# Side-chain replacements in a minibinder against a CBS domain-containing protein

The target is a CBS domain-containing protein from Actinokineospora.

Target sequence: MTGSGRVCEVMTGQVVGITPDAPVNVALRLMARSAVRHLPVITGERCVGVLHESDLLWHVWASGNDTTPVTQLMRPATPVVGPPTDVRAAAATMAAAVTDVLLVVDEGRLEGILTATDLVRALAG

Starting binder sequence: MKLSKEEKKERIKKRLENADDEDEILDLFELVIALIKGSSRKIPYFGFKIEEAKENIKKYLEELR

Structure prediction before any mutation:
Amino acid sequence: MTGSGRVCEVMTGQVVGITPDAPVNVALRLMARSAVRHLPVITGERCVGVLHESDLLWHVWASGNDTTPVTQLMRPATPVVGPPTDVRAAAATMAAAVTDVLLVVDEGRLEGILTATDLVRALAG
Amino acid sequence: MKLSKEEKKERIKKRLENADDEDEILDLFELVIALIKGSSRKIPYFGFKIEEAKENIKKYLEELR
Repeated sequence: MTGSGRVCEVMTGQVVGITPDAPVNVALRLMARSAVRHLPVITGERCVGVLHESDLLWHVWASGNDTTPVTQLMRPATPVVGPPTDVRAAAATMAAAVTDVLLVVDEGRLEGILTATDLVRALAG
Repeated sequence: MKLSKEEKKERIKKRLENADDEDEILDLFELVIALIKGSSRKIPYFGFKIEEAKENIKKYLEELR
């Protein structure tokens, strides 16, 4: 690890979300326009799941259906860490949960997301 | 852009009133996200239904300092 050891220092802080009833094609368009591969699913100011681009693309390719509501495709149990969490501990959490994304939450508020790409970028810099 | 933040806000509001398709609403959403960058800790989110999306965009515009 470099000298930067905390999630808040390396995470994606400006994140946009989507509502649970949105169809897959809208989610994919938003991902493309925002240049992201994950979207938090938000209802009532709460994150209830995370969309992964690969899951959405696989669904469309396998089923031919791009209007499926994203609530059916989201991963509802994305692990959570706090902003001051050590980056190594966050990486261990990703590995243990077999996921490339964590939610960064502070006092019940979603502050951002931490992706495996964020960790790689921090190591490279 | 050479427009002030307030001028951008007013142009977005005007476009929002007449917006009736998904692409235009997404364009307006992205413009609002650019305006609020760094000024809000809340995660903005896109509502799929046109009226819900418009209400969320209006809310984000009202939260600008």

All structures and effects on binding described here are computational predictions, not measurements.

## 1. Candidate Y45V/F48Y

Y45V/F48Y is predicted to improve binding over the starting design and becomes the baseline. The starting binder has no reliable placement on the target. Now V45, in the binder's strand, rests against target G17, I18 and I42. In the following loop, Y48 forms a backbone hydrogen bond with target T19 and packs against D21, A22, P23 and V26. Either replacement, or both, could be responsible.

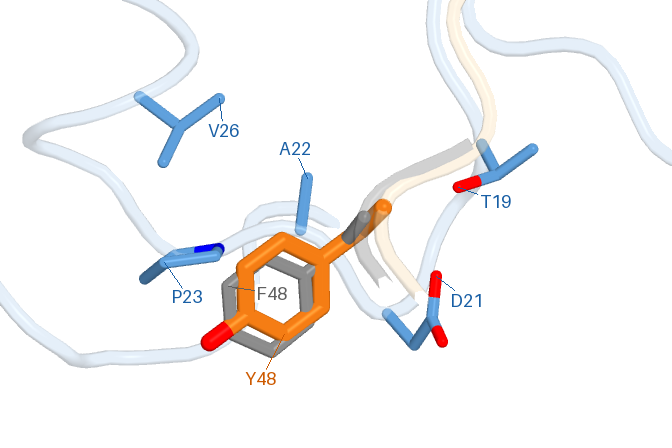
Binder F48Y, with the old side chain in gray, the new one in orange, and target T19, D21, A22, P23 and V26 in blue. In every panel, a dashed line is a polar contact in that particular model; a bond that most other predictions lack is treated as absent in the text.

## 2. Candidate F29Y/E52R

Computed binding goes down with F29Y/E52R, so the baseline stands. Binder F29, in helix 2, lies against target V16 and L30, where an added hydroxyl may be costly to bury. E52R, in helix 3, removes a like charge near target D21, which looks helpful in principle, yet the candidate cannot be placed with confidence.

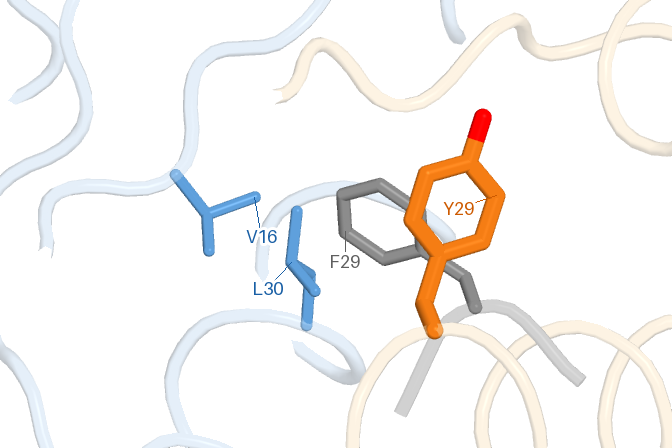
Binder F29Y with target V16 and L30.

## 3. Candidate L26D/K37T

L26D/K37T is predicted to impair binding and is dropped. In the baseline, L26 of binder helix 2 packs against target R29, while binder loop residue K37 only grazes target Q14. The candidate has no dependable binding mode. Although aspartate could pair with arginine, this position may need nonpolar contact instead.

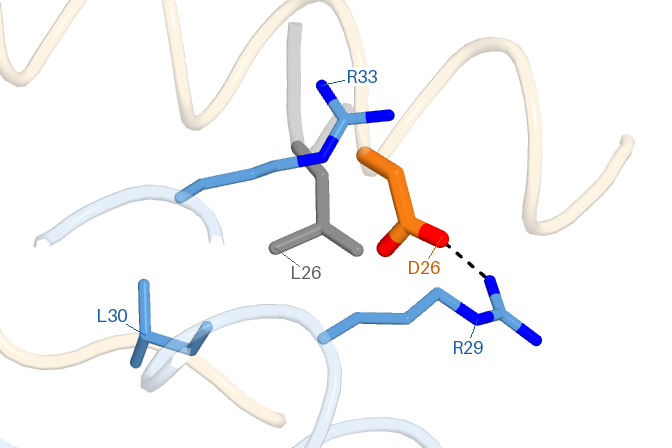
Binder L26D with target R29, L30 and R33.

## 4. Candidate K37L/K42L

K37L/K42L leaves computed binding about the same and is not adopted. Binder L37 packs against target Q14, which the lysine merely brushes, and loop position 42 trades marginal contact with target E45 and R109 for marginal contact with Q14. Binder E22 gains a salt bridge to target R29 and binder I36 settles against Q14, but the added contacts bring no net predicted benefit.

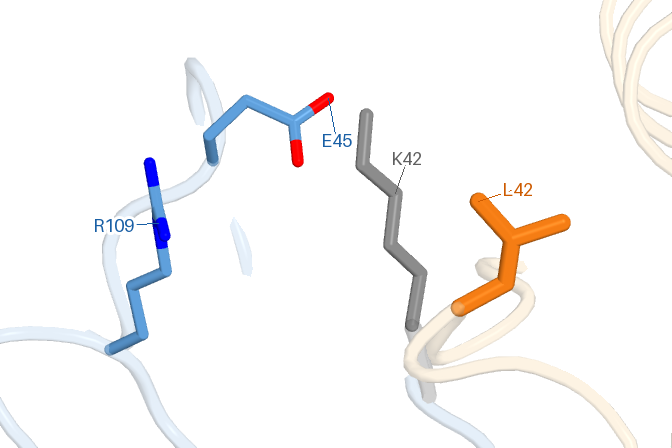
Binder K42L with target E45 and R109.

## 5. Candidate K2H/D23F/P44F

The calculation favors K2H/D23F/P44F, and all three replacements enter the baseline. Binder position 2 has no persistent target contact before or after. In helix 2, D23F exchanges a salt bridge with target R29 for packing against target V26 and R29.

In the strand, F44 keeps the backbone hydrogen bond to target G17, adds one to V15 and lies against Q14. Binder K42 also pairs with the V15 backbone. Proline has no amide hydrogen to donate, so replacing it plausibly extends the strand pairing, though this effect is not isolated. Meanwhile, binder E30 swaps its salt bridge with target R33 for a hydrogen bond to S34.

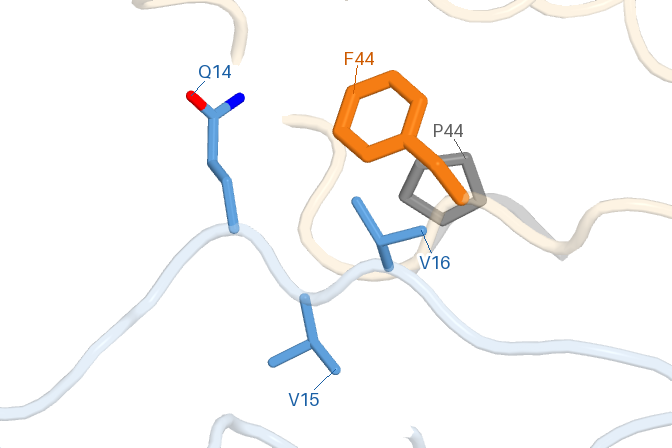
Binder P44F with target Q14, V15 and V16.

## 6. Candidate F23Y/E30D

F23Y/E30D is predicted to be tolerated without gain, leaving the baseline in place. Binder Y23 adds a hydrogen bond to target R29 but loses the packing against target V26. The shorter D30 forms a salt bridge with target R33 and gives up the hydrogen bond to S34. These exchanges may roughly cancel.

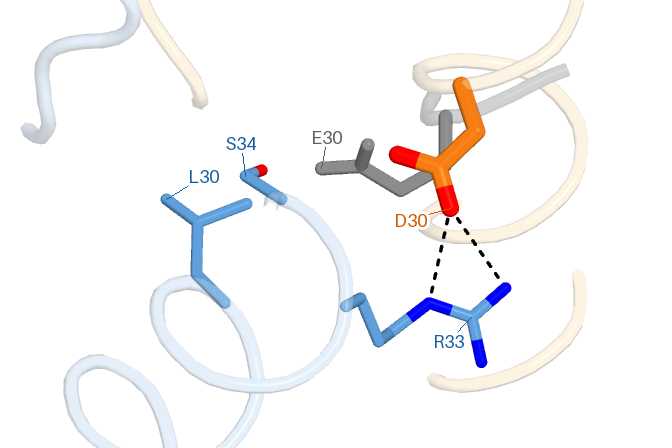
Binder E30D with target L30, R33 and S34.

## 7. Candidate D27Y/Y48R

D27Y/Y48R is predicted to be severely damaging and is discarded. The binder no longer finds a well-defined position. D27Y removes the helix 2 carboxylate that pairs with target R33, and Y48R puts a flexible cation where a ring covers target D21, A22, P23 and V26. Either loss could account for the decline.

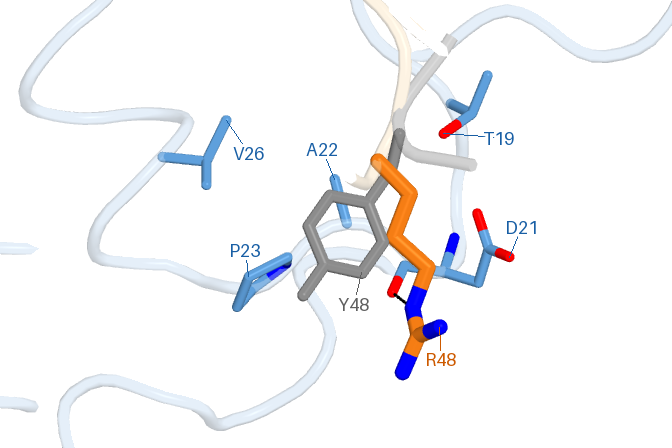
Binder Y48R with target T19, D21, A22, P23 and V26.

## 8. Candidate L26V/I33V/G47P

Computed binding goes up with L26V/I33V/G47P, which becomes the baseline. The replaced residues keep their contacts: binder V26 sits against target R29 and L30, while V33 in helix 2 and P47 in the loop skim target V16 and T19, respectively. Elsewhere, binder E22 reaches target V26, F23 reaches target N25 and D27 gains a salt bridge to target R29, while V45 loses target I18. Smaller side chains may let helix 2 seat more closely, and proline may stiffen the loop.

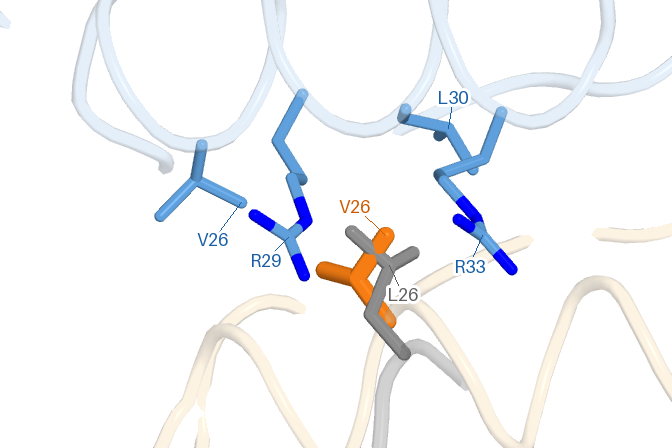
Binder L26V with target V26, R29, L30 and R33.

## 9. Candidate F23Q/R41Q

F23Q/R41Q is strongly disfavored by the calculation and is not kept. Binder Q23 still meets target R29 but loses N25 and V26. In the binder loop, Q41 lacks the backbone hydrogen bond that R41 makes with target Q14. Neighboring K42 gains a backbone bond to target G13 but loses its salt bridge to E111, and binder F46 leaves target I18. A shifted loop may therefore matter here, beyond any cost of removing the ring.

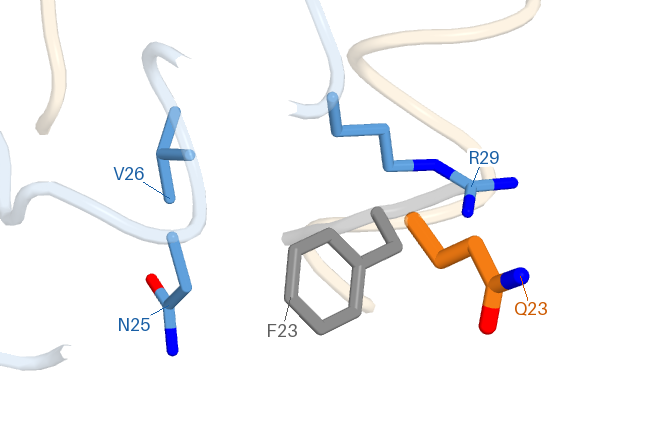
Binder F23Q with target N25, V26 and R29.

## 10. Candidate K37R/R41I

K37R/R41I is predicted to stabilize the complex and is carried forward. Binder I41 preserves the backbone hydrogen bond to target Q14, whereas R37 loses the one made by K37 and only brushes that residue. The contacts do not explain the improvement.

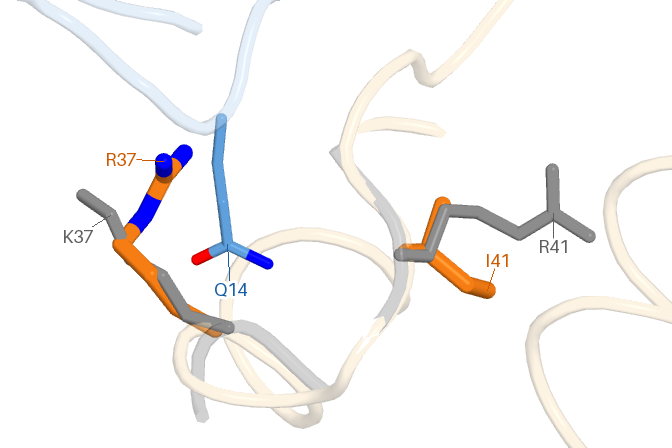
Binder R41I and K37R with target Q14.

## 11. Candidate E22I/E30A

E22I/E30A is predicted to be advantageous and joins the baseline. Both replacements remove acids from binder helix 2. I22 packs against target V26, as the glutamate does, and A30 retains target R33 while losing the packing and hydrogen bond with S34. Binder F29 also loses contact with target V16. Isoleucine may be a better match for the target's valine, and the S34 bond appears dispensable.

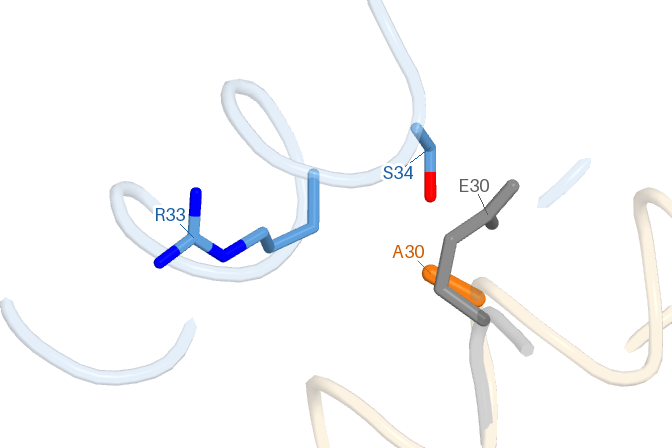
Binder E30A with target R33 and S34.

## 12. Candidate V32A/I36L

With V32A/I36L, computed binding rises, and the baseline takes both replacements. Position 32 of binder helix 2 has no lasting target contact as either residue. L36 makes a backbone hydrogen bond with target Q14, which I36 scarcely reaches. Alanine and leucine generally suit helices better than beta-branched residues do, so the benefit may come through backbone geometry.

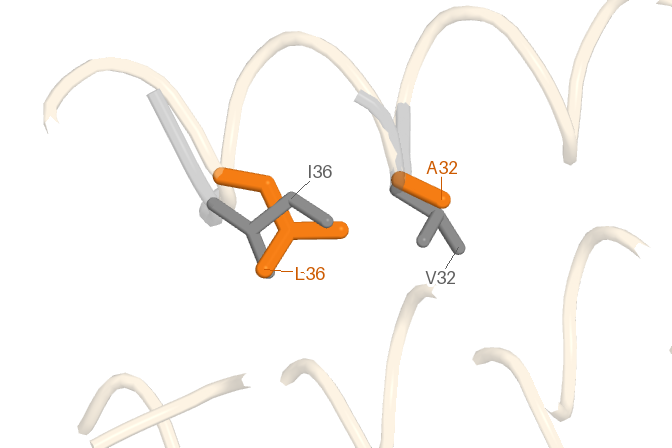
Binder I36L and V32A, with no target residue near enough to be drawn.

## 13. Candidate R37P/F44Q/F46I

R37P/F44Q/F46I is predicted to destabilize the complex greatly, and the baseline is retained. Binder Q44 keeps its backbone bonds to target V15 and G17 but no longer packs against Q14. Further along the strand, I46 holds target G17 and L30 but loses the T19 backbone bond and the packing against target V26. Binder P37 loses its light target contacts, and L36 and S39 each lose a hydrogen bond to target Q14. The rings probably supply packing that strand pairing cannot replace, although proline may also distort the loop.

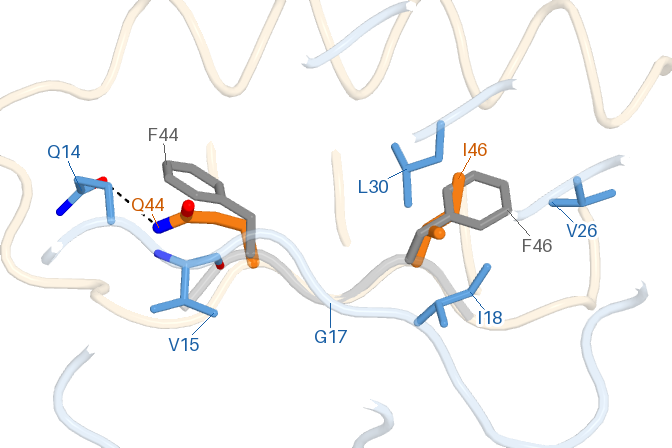
Binder F46I and F44Q with target Q14, V15, G17, I18, V26 and L30.

## 14. Candidate F23N/R37K/I41V

The calculation is essentially indifferent to F23N/R37K/I41V, which is not adopted. Binder N23 loses target N25 and V26 but stays against R29 and adds a backbone hydrogen bond to it. Binder K37 remains peripheral, V41 preserves the backbone bond to target Q14, and V33 gains packing against target V16. A ring at binder position 23 thus seems optional.

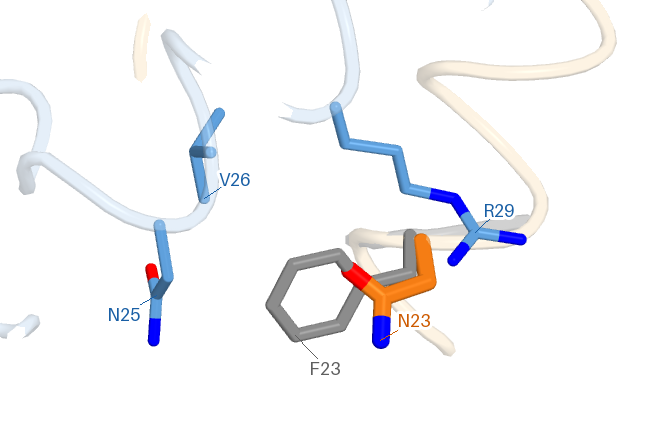
Binder F23N with target N25, V26 and R29.

## 15. Candidate L36F/G38A/P47S

L36F/G38A/P47S lowers computed binding and is set aside. Binder A38 keeps its backbone bond to target Q14 and adds packing, but positions 36, 39 and 41 lose their hydrogen bonds to that residue. Binder S47, like the proline, hardly touches target T19. A bulky ring at the helix end, or the loss of glycine's backbone freedom, may reshape the loop around Q14.

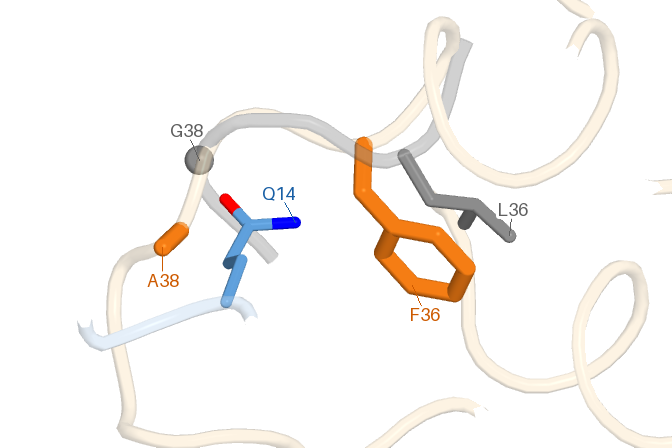
Binder G38A and L36F with target Q14.

## 16. Candidate F23D/R37K

F23D/R37K is predicted to be roughly neutral, so the baseline is unchanged. Binder D23 gives up target N25 and V26 but adds a salt bridge and a backbone hydrogen bond to its packing against R29. Binder K37 only skims target Q14, and V33 gains contact with target V16. Polar bonding to R29 apparently offsets the lost aromatic packing.

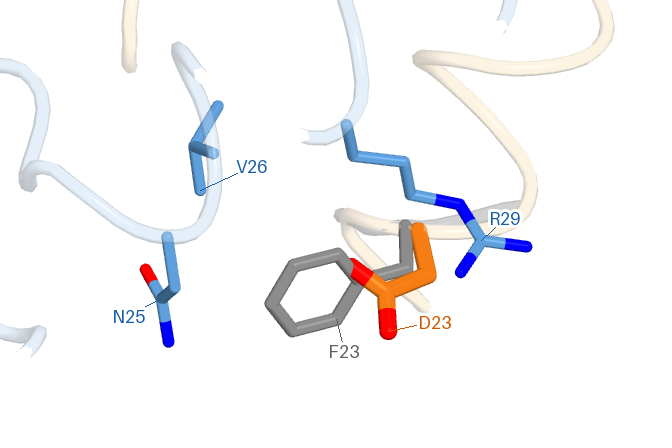
Binder F23D with target N25, V26 and R29.

## 17. Candidate V26M/K42N/F44M

Computed binding falls sharply with V26M/K42N/F44M, which is rejected. Binder M26 extends beyond target R29 and L30 to V26 and R33, but may crowd its own helix: I22 loses target V26, F23 loses target N25, and D27 loses its salt bridge to target R29. Binder N42 replaces the salt bridge to target E111 with hydrogen bonds to the G13 and E111 backbones. Binder M44 maintains strand pairing without packing against target Q14. The individual effects cannot be separated.

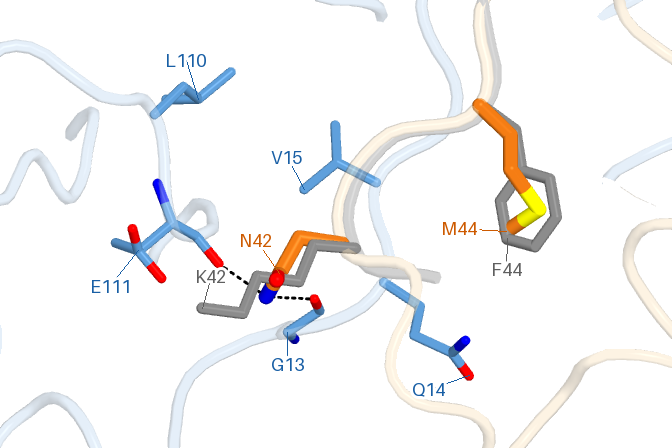
Binder K42N and F44M with target G13, Q14, V15, L110 and E111.

## Final design and what the predictions favor

Candidate 12 is the best design overall, with a confidently modelled interface and far better predicted binding than the start. It carries K2H/E22I/D23F/L26V/E30A/V32A/I33V/I36L/K37R/R41I/P44F/Y45V/G47P/F48Y.

Final binder sequence: MHLSKEEKKERIKKRLENADDIFEIVDLFALAVALLRGSSIKIFVFPYKIEEAKENIKKYLEELR

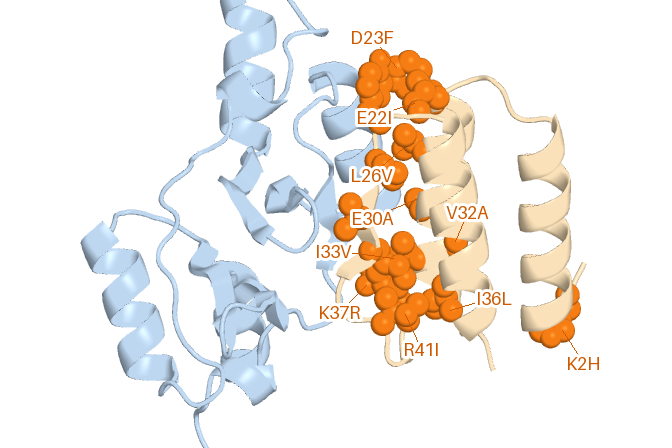
The final complex, with the target in pale blue, the binder in pale orange, and side chains that differ from the start as orange spheres.

The predictions favor a binder whose backbone at positions 42, 44 and 46 pairs with target V15, G17 and T19. Aromatic side chains accompany this pairing: F44 against target Q14, F46 against target V26 and L30, and Y48 over target D21 to P23 and V26. Aliphatic I43 and V45 cover target L110 and I42, respectively, and cationic K42 pairs with target E111.

On binder helix 2, they favor nonpolar residues at 22 and 29, compact ones at 26 and 30, and an acid at 27 for target R29 and R33. Position 23 accepts phenylalanine, tyrosine, asparagine or aspartate in the combinations tried. Binder L36, G38, S39 and I41 hold target Q14 largely through backbone hydrogen bonds, with valine also tolerated at 41.

The calculation disfavors candidates that remove the binder's rings at 44, 46 or 48 or its charges at 27 or 42. The same holds for aspartate or methionine at 26, tyrosine at 29, and changes that loosen the loop around target Q14. Because every candidate combines replacements, these preferences for individual positions remain inferences.